Researcher: The target is a DnaJ-like chaperone protein from Gammaproteobacteria, and the site is a largely helical surface.

Its sequence is: MDQLEAMLRGAYAGQAGGTSNYSTSQQIDDAYKVLGVSSEASDQEIKRAYRKLMSENHPDKLAGRGMPESMRDMAEERTREISHAYDVIKEARSKGH

The starting antibody Fv, numbered sequentially along each chain, is: VH: QVQLVQSGAEVKKPGSSVKVSCKASGGAFTLPKLSWVRQAPGQGLEWMGWIFDIMEFTNYAQKFQGRVIITADESSNTAYMELNSLKSEDTAVYYCAKFVLQIVRLGGGRVKVDFYIWGQGTMVTVSS VL: DIVLTQTPLSLPVSLGDQASISCRSSQSLLYSNGNTYLHWYLQKPGQSPKLLIYKVSNRASGVPDRFSGSGSGTDFTLKISRVEAEDLGVYFCSQSPFFGPLTFGAGTKLELK

Modelled complex:
Amino acid sequence: MDQLEAMLRGAYAGQAGGTSNYSTSQQIDDAYKVLGVSSEASDQEIKRAYRKLMSENHPDKLAGRGMPESMRDMAEERTREISHAYDVIKEARSKGH
Amino acid sequence: QVQLVQSGAEVKKPGSSVKVSCKASGGAFTLPKLSWVRQAPGQGLEWMGWIFDIMEFTNYAQKFQGRVIITADESSNTAYMELNSLKSEDTAVYYCAKFVLQIVRLGGGRVKVDFYIWGQGTMVTVSS
Amino acid sequence: DIVLTQTPLSLPVSLGDQASISCRSSQSLLYSNGNTYLHWYLQKPGQSPKLLIYKVSNRASGVPDRFSGSGSGTDFTLKISRVEAEDLGVYFCSQSPFFGPLTFGAGTKLELK
């Protein structure tokens, strides 16, 4: 296990009950930036932004355009980032912020 | 932590259908995607398909195309797999498996962790 | 379609032995972003598969450090430095593209001699 990854995971995820809100708040802010929406956006606006971004990065759409293999790989990484950002926001909102 | 709880074992006759449920519990249901995988007695794991409910996408393995229907209900945090026209060869343990993503911010970069967590399995026995 | 080939399919051991399990992919699993989504699962008798190693070499939470994963490209290895009774079962390698099918190796049964 990467020592730096383990340290960050402990600081941000494994100690959520008593840990610094700075690192949790930063993750939430970054998630909104990834989706390109305001932190005040409605749940429906967030869902719509997610769907749009995921559609733009779908391999069938990219393959139909003749995109290079390296660009399709980077698009797949972006779908993971978009999906993670959505999960972060959903979790934060289920806890009431 | 999210846990997946599946419906109970079923005994079915050839030609009938089965619908297995998979409910996420222990937290809010957030499904980027969820797979169904089966395992016949003494055999390996066989992917059946996945649902990506928020995008209204499904992807079925060719072997099951036309016989399997995978659906999800966000309001109940439950996914379903229905297998039609059952044969004795469909006797297996059926698993749901949820795709899980984590991204850890690491200096100026991001480390992505993704894997599946599995339900307990549902035995479906097809016999006359 | 990607095929994962595991060897051996059966691995008889004595407790305390080292064990080594190979997974070979029909094509490179290295993405241009540097990631490799190759995972290892352990399925104990009567149980569902459980994550052991993710992304080639990272141990899942609670997995003992006697388990290690390595490899790149098409060739991957899971090692157990000292087999314990609780390690017996079937080991699967898996690859998990975001939009593609979930693919498994045929499994390696770790069993007592």

Modeller: All structures and effects here come from computational prediction, and real binding may differ.

Researcher: Might heavy-chain V to A at position 113, with light-chain F to P at position 98, bind more poorly?

Modeller: Yes, far poorer binding is expected. Heavy-chain V113 has no steady contact, but light-chain F98 lies against target M54, E76, T79, R80 and S83. Losing that ring may be responsible, though this design cannot be placed reliably.

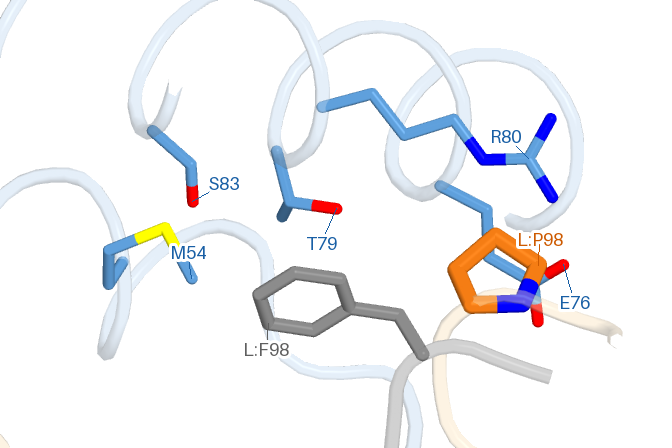
Light-chain F to P at position 98, old side chain gray and new orange, with target M54, T79 and R80 in blue. Each close-up shows one of several predicted models, with close polar atoms joined by dashes; a bond that most other predictions lack is treated as absent in the text.

Researcher: Suppose we introduce heavy-chain T to H at position 30 and light-chain F to T at position 99. What happens?

Modeller: Binding is predicted to weaken. The original threonine meets target K90, and the phenylalanine covers target M54, H58, P59 and T79. The new arrangement is uncertain, so lost aromatic packing is only a plausible cause.

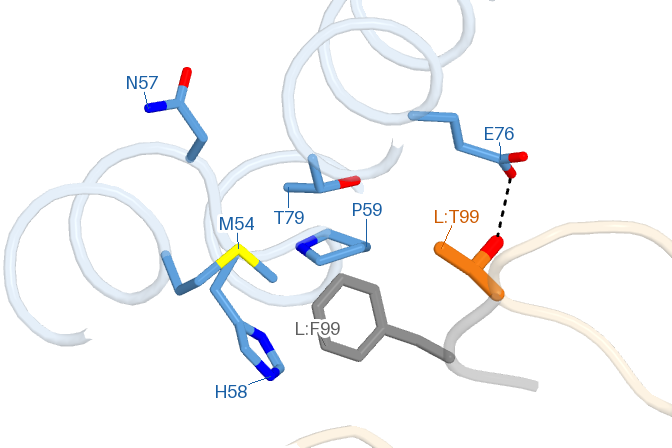
Light-chain F to T at position 99, with target M54, H58 and P59.

Researcher: Briefly, what is expected from heavy-chain D to Y at position 114 with light-chain Y to S at position 37?

Modeller: Greatly diminished predicted binding. Both original residues hold target R80, aspartate by a salt bridge and tyrosine by packing. No dependable pose emerges, perhaps because that arginine loses both partners.

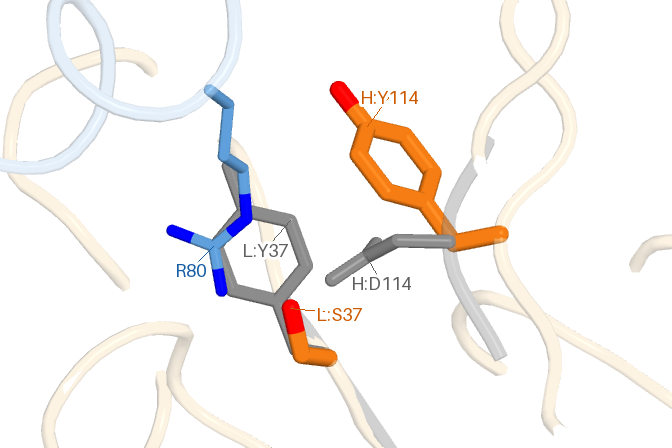
Heavy-chain D to Y at position 114 and light-chain Y to S at position 37, overlaid on the earlier pose beside target R80.

Researcher: Do light-chain S to H at position 32 and Y to D at position 37 hold the target more firmly?

Modeller: No, less firmly, as modelled. The serine hydrogen-bonds to target S70 and D73, and the tyrosine rests against target R80. The replacements may disrupt both patches, but their placement is unclear. The starting design remains the reference, our best so far.

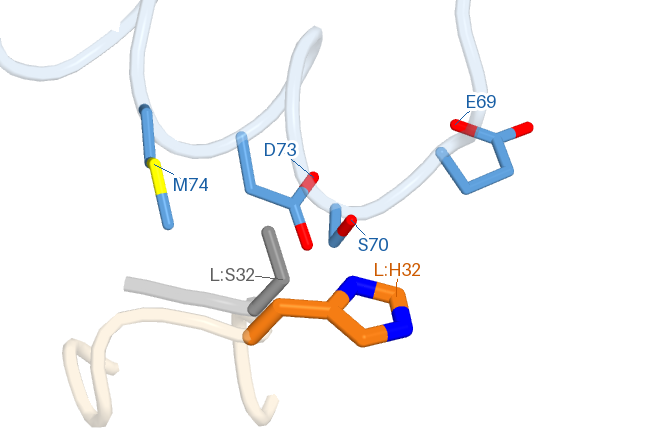
Light-chain S to H at position 32, with target S70 and D73.

Researcher: Might heavy-chain F to M at position 52, with light-chain Y to N at position 54, bind more poorly?

Modeller: No, it is predicted to bind better and becomes the reference. Methionine only grazes target Y50 and M54, where phenylalanine packs, and the light-chain framework position has no steady contact either way. The pose shifts, bringing heavy-chain M55 against target Y50 and heavy-chain E56 into a salt bridge with target R51. That resettling may explain the gain.

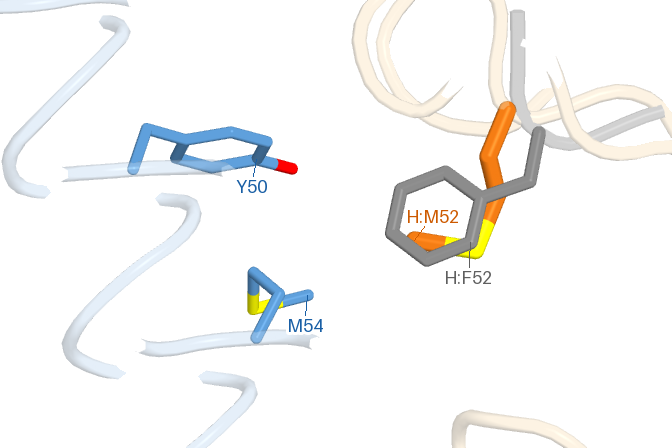
Heavy-chain F to M at position 52, with target Y50 and M54.

Researcher: Suppose the light chain takes S to D at position 32 and F to Y at position 98?

Modeller: Little change is expected, so the reference stays. Tyrosine keeps the ring's packing and adds a hydrogen bond to target S83. Aspartate replaces a glancing contact with a like charge beside target D73, possibly cancelling that benefit.

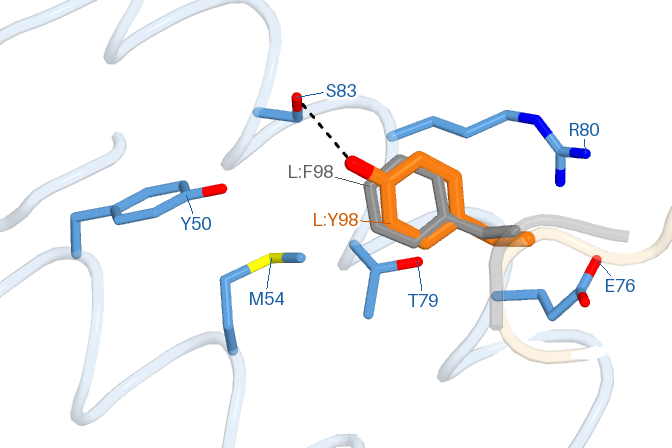
Light-chain F to Y at position 98, with target M54, R80 and S83.

Researcher: What is the expected effect of heavy-chain R to Y at position 110 and D to E at position 114?

Modeller: Diminished binding is predicted. Tyrosine gains contact with target Y22, and glutamate keeps the salt bridge to target R80. However, the pose shifts, and heavy-chain E56 loses target R51 while heavy-chain L106 loses target Y22 and D30. Those losses may outweigh the gains.

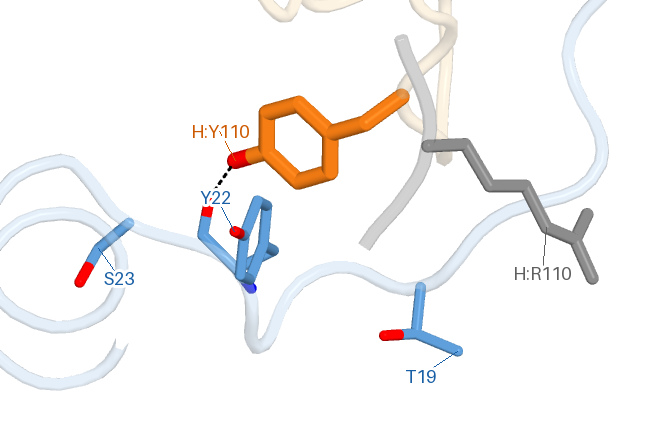
Heavy-chain R to Y at position 110 near target Y22, with the old binder overlaid on the new pose.

Researcher: I'm curious whether heavy-chain P to N at position 32 and L to R at position 101 tighten the hold.

Modeller: Yes, firmer binding is predicted, and both carry forward into the reference. Where proline only brushes the surface, asparagine hydrogen-bonds to target Y50, S83 and D87. Arginine keeps leucine's packing against target R80 and H84 and pairs with target E77, despite R80's nearby positive charge. Either substitution could drive the improvement.

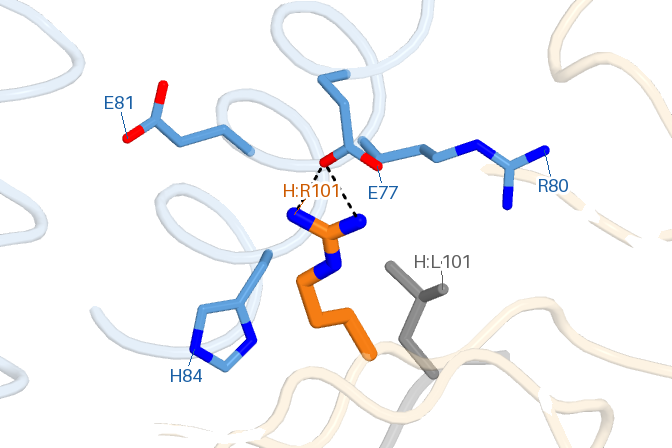
Heavy-chain L to R at position 101, with target E77, R80 and H84.

Researcher: Might heavy-chain R to N at position 101, with light-chain F to R at position 99, bind more poorly?

Modeller: Yes, much poorer binding is expected, with no trustworthy pose. Asparagine cannot keep the salt bridge to target E77, and arginine probably suits target H58, P59 and T79 less well than an uncharged ring does.

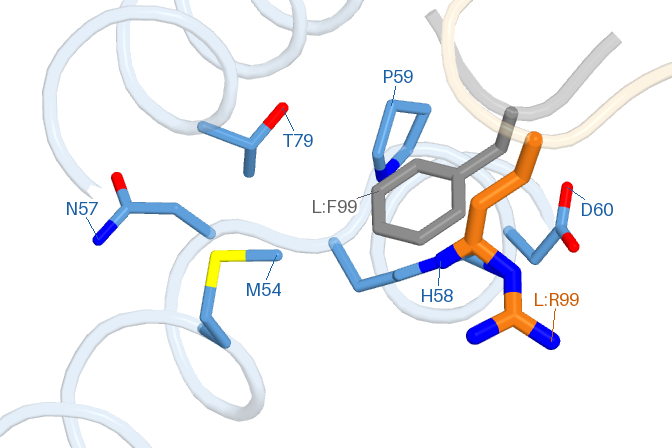
Light-chain F to R at position 99, with target H58, P59 and T79.

Researcher: Suppose we make heavy-chain F to L at position 29 and light-chain Y to P at position 31?

Modeller: Predicted binding hardly changes, and neither is kept. The heavy-chain position has no lasting contact either way. Proline retains tyrosine's contact with target D73 but loses E76. Gains in the shifted pose, including heavy-chain R110 hydrogen-bonding to target Y22, may compensate.

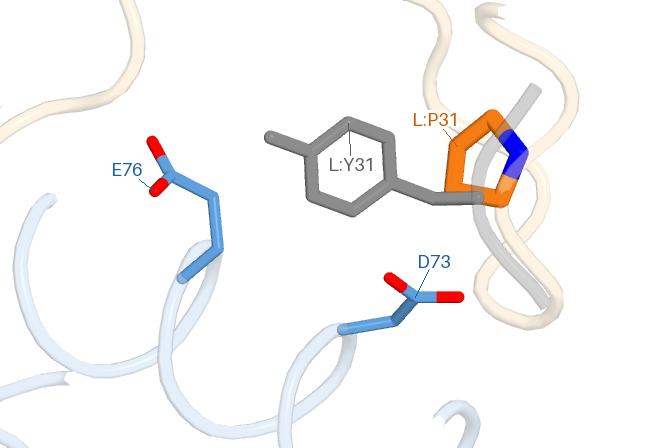
Light-chain Y to P at position 31, with target D73 and E76.

Researcher: In short, what should light-chain S to R at position 32 and S to H at position 61 do?

Modeller: No appreciable effect is expected, so the reference stands. Arginine keeps the backbone hydrogen bond to target D73 but loses the side-chain one. Histidine settles against target A6 and M7, where serine only skims M7, perhaps an even trade.

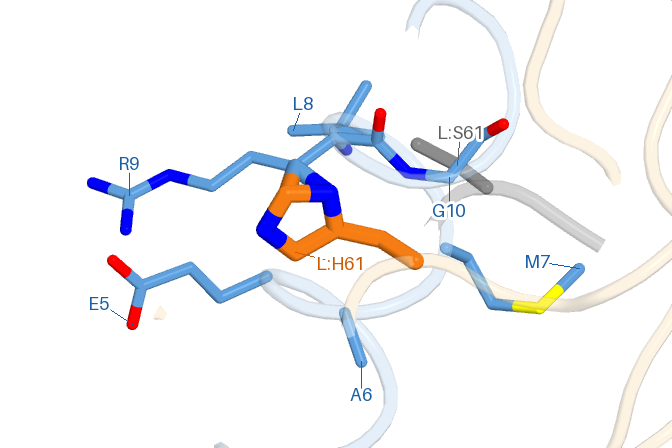
Light-chain S to H at position 61, with target A6 and M7.

Researcher: Do heavy-chain R to G at position 105 and R to N at position 110 leave the target more firmly bound?

Modeller: No, about as firmly in the prediction, and neither is adopted. Position 105 trades a faint touch on target Y22 for a backbone hydrogen bond to target S20. Position 110 loses its salt bridge to target D30, which appears dispensable here.

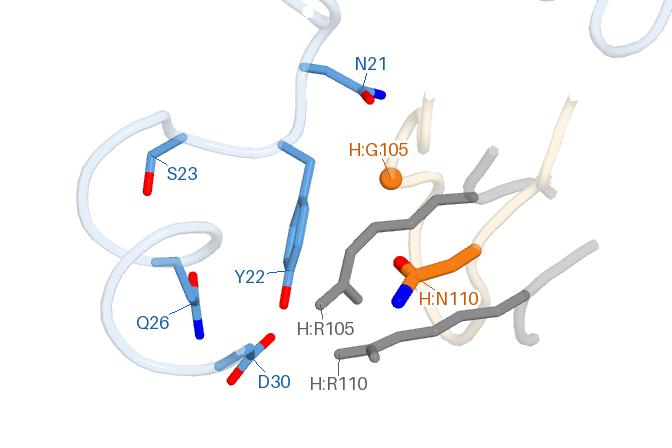
Heavy-chain R to G at position 105 and R to N at position 110, with target Y22 and D30.

Researcher: Might heavy-chain R to L at position 101, with light-chain P to R at position 97, bind more poorly?

Modeller: Yes, far poorer binding is predicted. Leucine keeps target H84 but loses the E77 salt bridge and R80 packing. Light-chain position 97 scarcely meets the target either way, though removing proline could reshape its loop. Earlier designs accommodate that leucine, so it may not explain the whole drop.

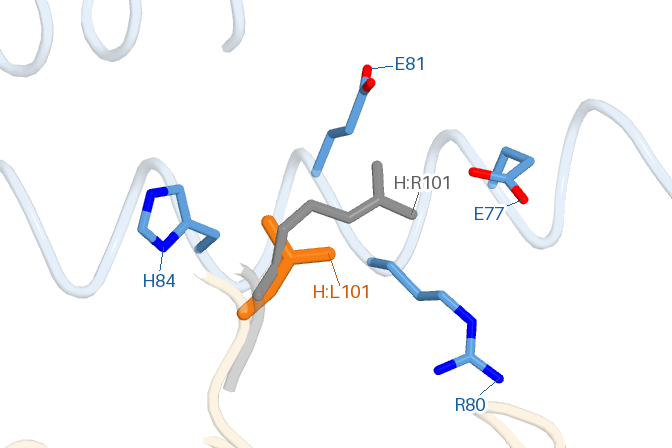
Heavy-chain R to L at position 101, with target E77, R80 and H84.

Researcher: Suppose we introduce heavy-chain V to I at position 100 and light-chain S to T at position 32?

Modeller: Little change is expected, leaving the reference in place. Neither heavy-chain residue steadily contacts the target, and threonine, sharing serine's hydroxyl, preserves the hydrogen bonding to target D73.

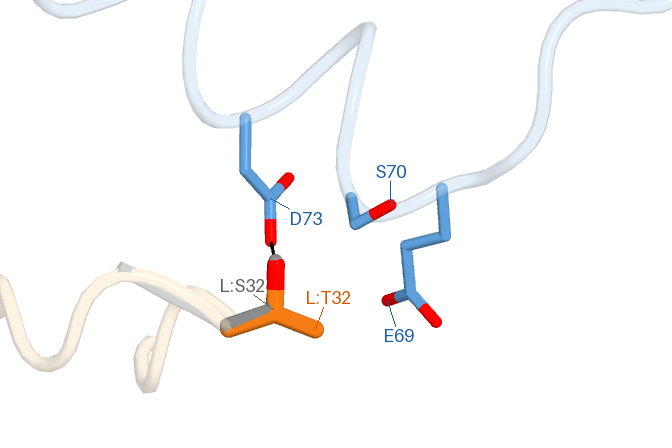
Light-chain S to T at position 32, with target S70 and D73.

Researcher: What is expected from heavy-chain A to L at position 28 with light-chain N to A at position 33?

Modeller: Essentially no effect on predicted binding. The first gives up faint contacts with target K90, E91 and S94, and the second a hydrogen bond to target D73's backbone. These contacts seem peripheral.

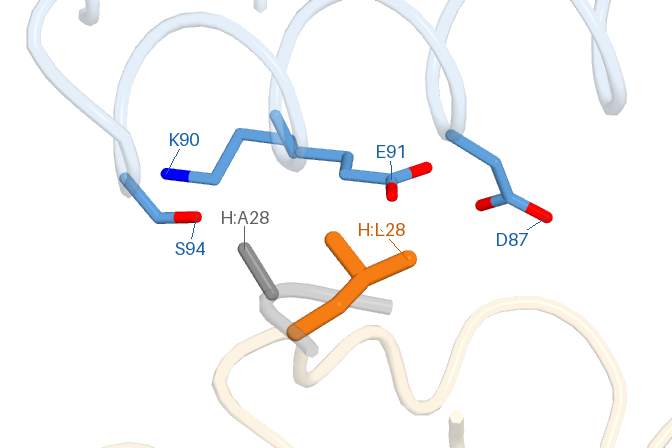
Heavy-chain A to L at position 28, with target K90, E91 and S94.

Researcher: Which design is best overall?

Modeller: The one carrying heavy-chain N32, M52 and R101 with light-chain N54. It is predicted to bind far better than the start, with moderate confidence in its interface.

Its sequence is: VH: QVQLVQSGAEVKKPGSSVKVSCKASGGAFTLNKLSWVRQAPGQGLEWMGWIMDIMEFTNYAQKFQGRVIITADESSNTAYMELNSLKSEDTAVYYCAKFVRQIVRLGGGRVKVDFYIWGQGTMVTVSS VL: DIVLTQTPLSLPVSLGDQASISCRSSQSLLYSNGNTYLHWYLQKPGQSPKLLINKVSNRASGVPDRFSGSGSGTDFTLKISRVEAEDLGVYFCSQSPFFGPLTFGAGTKLELK

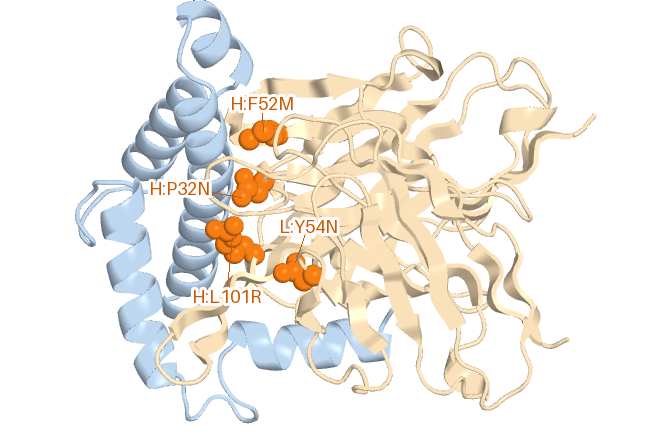
The final complex, target pale blue and binder pale orange, with side chains that differ from the start as orange spheres.

Researcher: What does this target want from a binder?

Modeller: The predictions favor aromatic rings at light-chain 98 and 99, covering target M54, H58, P59 and T79, with heavy-chain D114 and light-chain Y37 holding target R80. In the heavy chain, they also favor a hydrogen-bonding asparagine at 32, a flexible methionine at 52 and an arginine at 101 that reaches target E77. Substitutions come in pairs, so these individual roles are inferred.

Light-chain positions 31 to 33 appear more forgiving. The changes to avoid are those that strip the central rings, remove target R80's partners or give up heavy-chain R101, and light-chain P97 is probably best left alone.